Tuning a minibinder for a winged helix-turn-helix regulator

The target is a bacterial winged helix-turn-helix transcriptional regulator: MSNIFLLPMKIRHLDSLFEKKVNEYLTKEVGITASQFMILFGVFKCDGLSQKTIASHLKITESAVSRQIENMVKVGYLERQVNPDNRREHILGLTTKGRKVFIEAEESLLEMEEKFFAILSKEETKQFRNILNKLLQQ

The starting design is a 76-residue minibinder: SDRRARRRSMWVITVGIQFGLSLLAEAAAEADHADHHHDDDDQRRHIARLYRQGRRIYLEAVRRYNEVADLIDAED

The site is mostly helical. Hydrophobic target residues, including F18, V22, F37, M38, F41 and L109, lie among acidic ones such as E19, E106 and E113, with a loop from C46 to L49 alongside. The binder meets this surface with its N-terminal loop and two helices. Every structure and outcome here comes from a prediction model, so the effects on binding are informed guesses rather than measurements.

1. T14R improves predicted binding. The binder's T14, on its first helix, has no steady contact with the target, whereas arginine forms salt bridges with target D15 and E19. A long, positive side chain plausibly helps by reaching acids that threonine cannot. This design becomes the current lead.

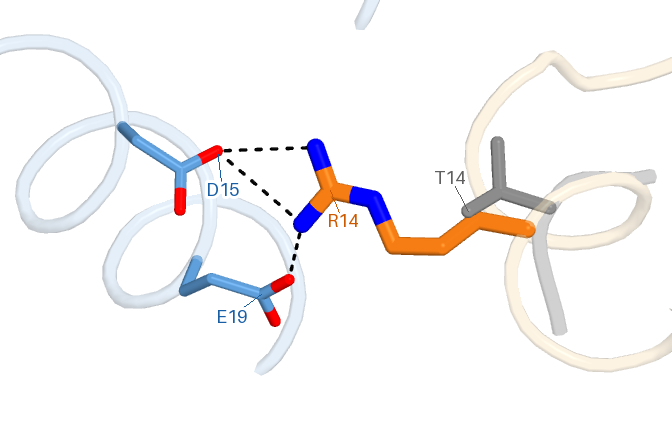
T14R beside target D15 and E19, with the old side chain in gray, the new one in orange and target residues in blue. Only one of the repeated predictions is pictured each time, with dashes for its possible hydrogen bonds; a bond that most other predictions lack is treated as absent in the text.

2. R14A/L23I/I72M sharply reduces predicted binding. Alanine gives up the salt bridges to target D15 and E19. On the same helix, I23 packs against target L49, where leucine only brushed C46 and T53, while position 72 stays marginal. The lost charge pairs are a natural suspect, but the mutations are not tested separately, and none is kept.

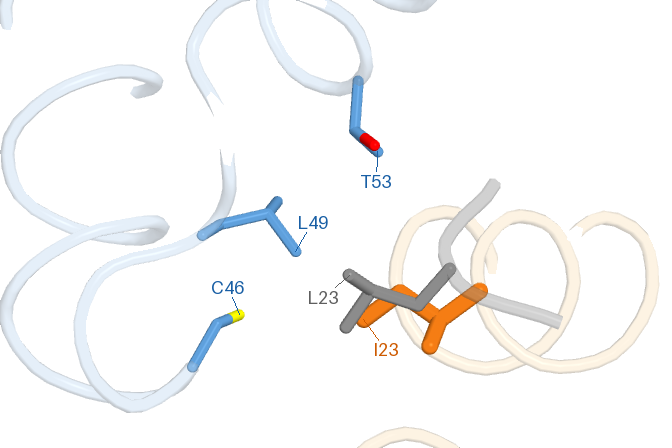
L23I with target C46, L49 and T53.

3. E30D leaves predicted binding about the same. The binder's E30, on the first helix, only grazes target K52, and the shorter aspartate has no steady partner. That contact seems to contribute little, so the lead stands.

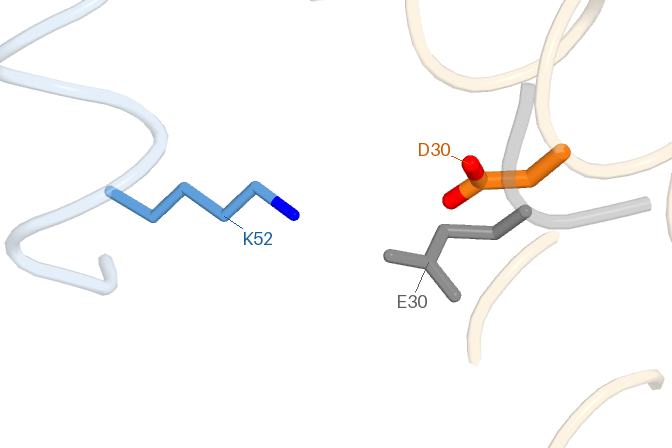
E30D near target K52.

4. R8V/L23M/R45Q makes little difference in silico. Binder position 8, in the N-terminal loop, stays at the fringe near target L110, and position 45 makes no steady contact with either side chain. M23 settles against target C46, but binder V12 loses its packing on target E106. The set is not carried forward.

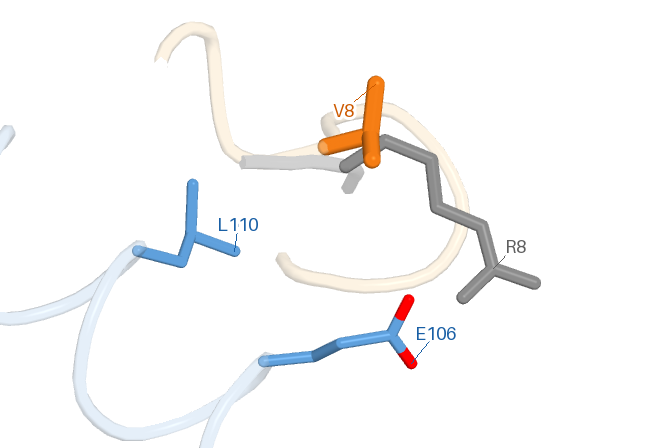
R8V with target E106 and L110.

5. R49T is computed to be neutral. Arginine here, on the binder's second helix, makes only glancing contact with target D47, and threonine loses even that. With so little apparently at stake, the lead stays as it is.

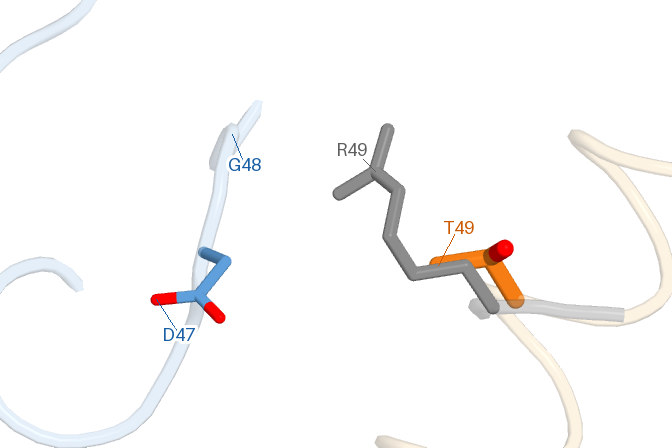
R49T near target D47 and G48.

6. F19Y underperforms badly in silico. The binder's F19 nestles among target F41, G42, C46, L49 and H57. With tyrosine, the model cannot place the binder confidently, so there are no new contacts to inspect. One possibility is that a hydroxyl at the ring's tip finds no suitable partner in this largely nonpolar pocket. The lead keeps F19.

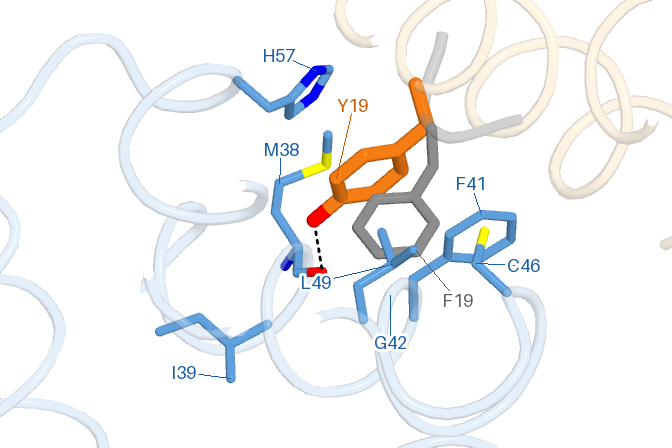
F19Y among target M38, I39, F41, G42, C46, L49 and H57.

7. W11H/R14E/Q18D makes the modelled interaction much weaker. Binder W11 lies against target F18, V22, A34, F37, M38 and L109 and hydrogen bonds to E19. The smaller histidine holds on to F18, V22 and a backbone hydrogen bond to E113, but loses the rest. E14 brings a negative charge toward target D15 and E19, ending those salt bridges, while position 18 still just skims H57. Lost packing and reversed charge could both contribute, and the design is dropped.

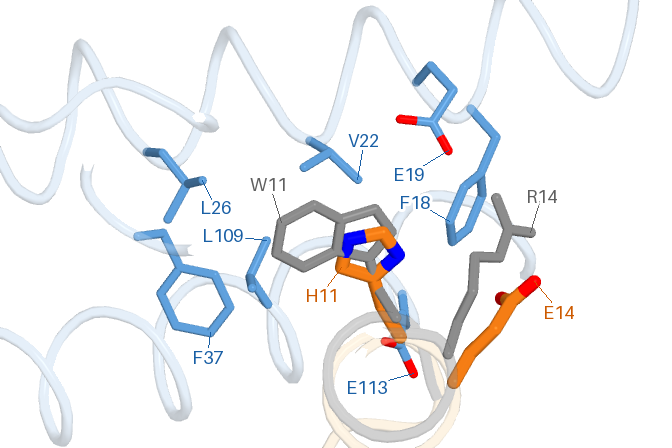
W11H and R14E with target F18, E19, V22, L26, F37, L109 and E113.

8. R7Q leaves computed binding essentially level. In the binder's N-terminal loop, glutamine packs on target L110, which arginine scarcely reached. Binder R4 gains a salt bridge to target E114, while S9 and V12 lose contacts with E106. These shifts may offset each other, and the lead is unchanged.

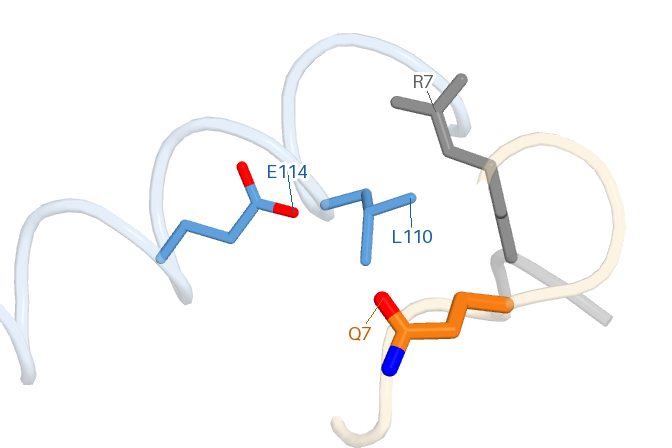
R7Q near target L110 and E114.

9. V12I performs about as well as the lead in silico. Binder V12 rests on target F37, F41 and E106, and isoleucine keeps these neighbors while also reaching L109. There appears to be room for the extra carbon but no clear reward for it, so valine stays.

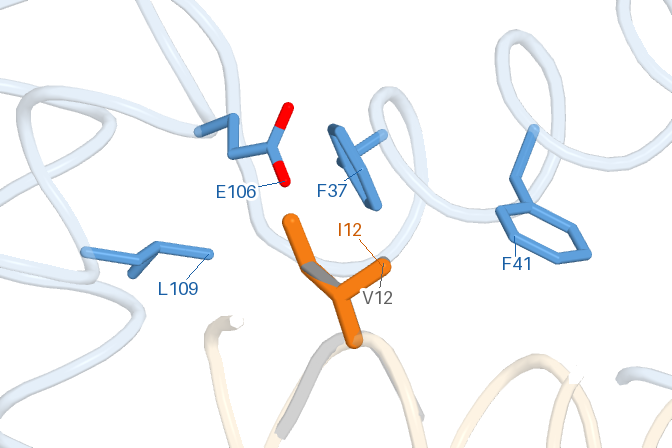
V12I with target F37, F41, E106 and L109.

10. F19W/Q53N/I57V raises computed binding. W19 keeps most of phenylalanine's neighbors, trades target C46 for I54 and hydrogen bonds to the backbone of M38. On the second helix, N53 preserves the contacts with target C46 and the D47 backbone, V57 still packs on F41 and K45, and binder R56 gains a salt bridge to D47.

Tryptophan's ring NH may find a partner that tyrosine's hydroxyl could not, which would explain why this larger ring is accepted. No mutation here can take sole credit, however, and all three enter the new lead.

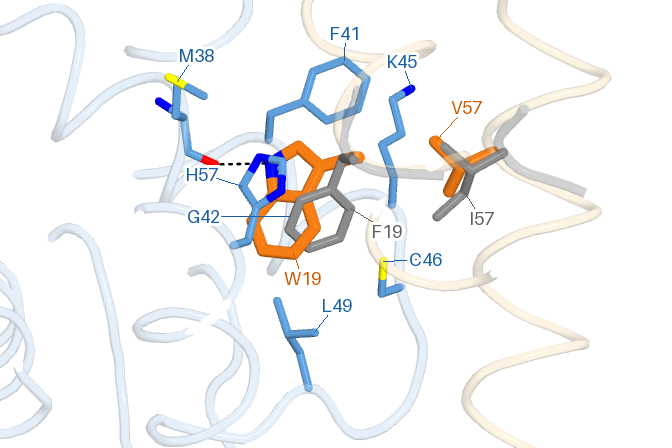
F19W and I57V with target M38, F41, G42, K45, C46, L49 and H57.

11. R8K has no appreciable effect on predicted binding. Both side chains are positive and only brush target L110 from the binder's loop, consistent with a peripheral position. The lead retains R8.

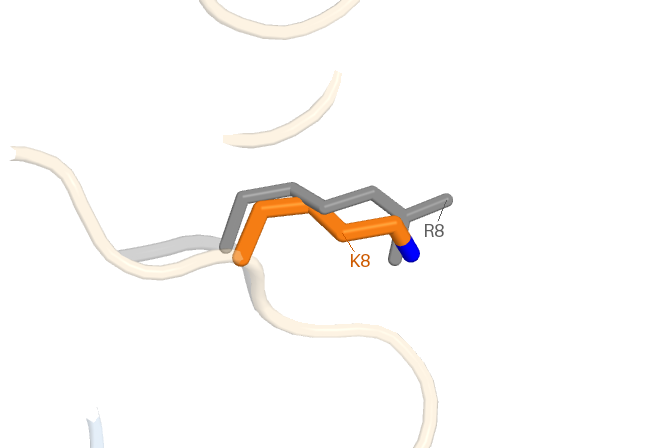
R8K, with no target residue close enough to be drawn.

12. E26Q is neither favorable nor unfavorable in the calculation. Binder E26, on the first helix, packs on target T53, and glutamine adds a hydrogen bond to that residue's backbone and packing on S56. Elsewhere, binder R14 parts from target D15, and V57 from F41. The local gains may be cancelled out, and E26 remains.

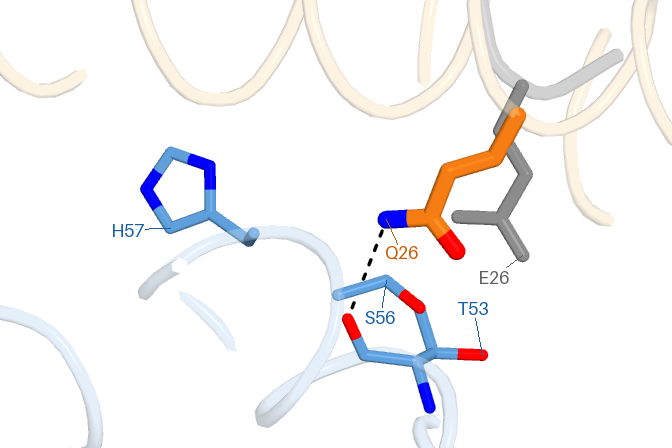
E26Q with target T53, S56 and H57.

13. Q18D, this time alone, leaves predicted binding about unchanged. Glutamine on the first helix grazes target M38 and H57, and aspartate only H57, which suggests this mutation was not the main problem in design 7. Binder R14 loses its salt bridges, while R49 gains one with target E89. The contacts do not settle why that loss is tolerated here, a caution against leaning too hard on any one charge pair. The lead keeps Q18.

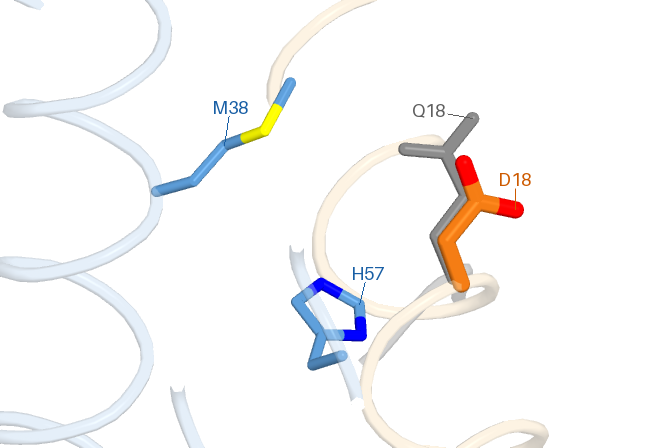
Q18D near target M38 and H57.

14. With R49K, the modelled interaction is about as strong as before. In the current lead, binder R49 packs on target G48 and pairs with D85, whereas lysine packs on D47. Binder W19 and L23 pick up contact with target C46 as N53 and V57 lose packing. Like R49T, this points to a tolerant position, and the mutation is not adopted.

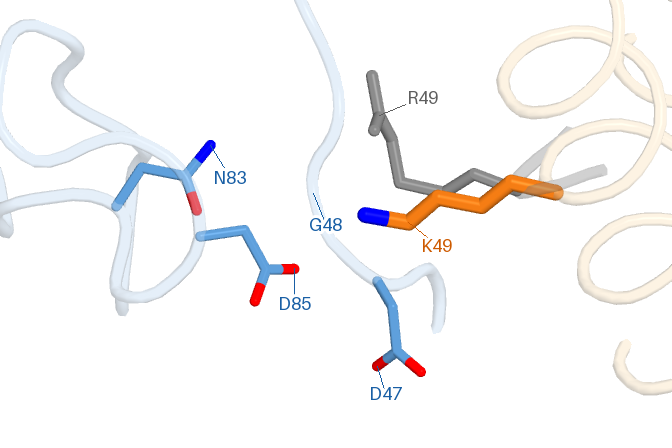
R49K with target D47, G48, N83 and D85.

15. S9R is computed to be strongly unfavorable. Binder S9, just before the first helix, packs on target L109 and hydrogen bonds to E113. Arginine yields no reliable model of the complex. Although the nearby acids might seem to invite a positive charge, the side chain may be too bulky for this spot. Serine stays.

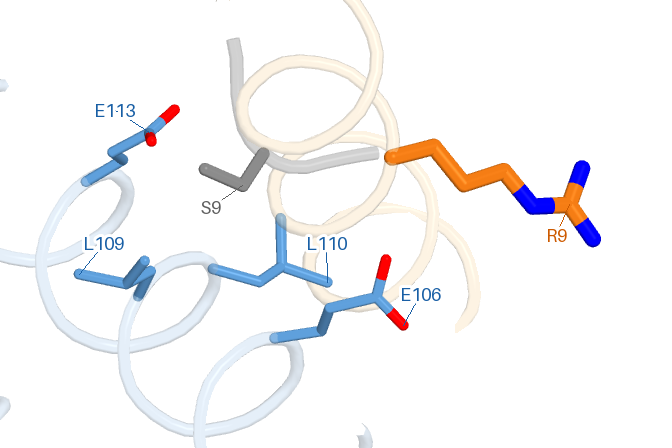
S9R laid onto the earlier design's pose, with target E106, L109, L110 and E113.

16. R7L outperforms the lead in silico. Binder R7 already packs on target L110 in this background, and leucine keeps that contact while binder R4 joins in. Since glutamine made little difference in an earlier lead, the benefit probably comes from a nonpolar match to L110 more than from removing the charge. The mutation is kept.

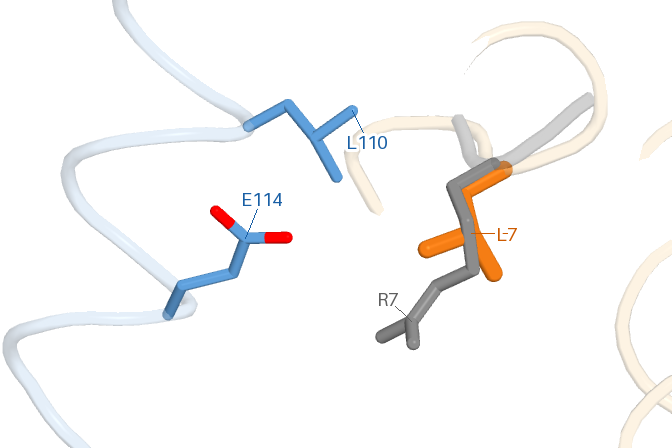
R7L near target L110 and E114.

The best design overall carries R7L/T14R/F19W/Q53N/I57V, with a confidently modelled interface and predicted binding far above that of the start: SDRRARLRSMWVIRVGIQWGLSLLAEAAAEADHADHHHDDDDQRRHIARLYRNGRRVYLEAVRRYNEVADLIDAED

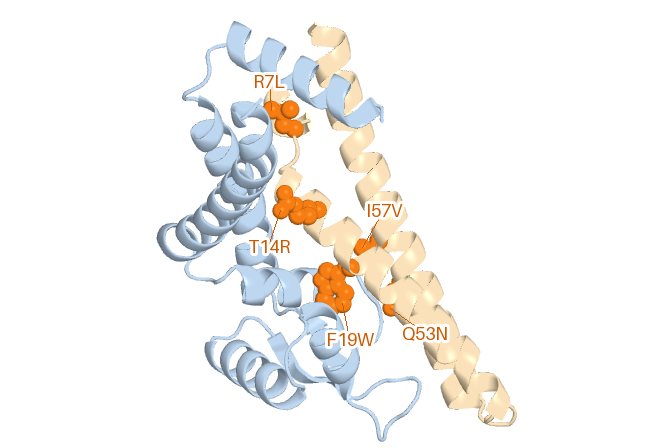
The final complex, with the target in pale blue, the binder in pale orange and side chains that differ from the start as orange spheres.

What does this target want from a binder? The predictions favor a hydrophobic core on the first helix: tryptophan at binder position 11 against target F18, V22, F37 and M38, valine or isoleucine at 12, and phenylalanine or tryptophan at 19 beside target F41 and L49. Binder V15 also packs here, though it was never varied. Around that core, they favor arginine at 14 facing target D15 and E19, leucine at 7 against L110, and a small serine at 9 beside L109 and E113. On the second helix, N53, R56 and V57 engage the target from F41 to D47, though their individual worth is untested.

The predictions argue most directly against tyrosine at binder position 19 and arginine at 9. Histidine at 11 and alanine or glutamate at 14 also look risky, though they appear only alongside other mutations. Positions 8, 18, 26, 30 and 49 accept the replacements tried with little computed effect.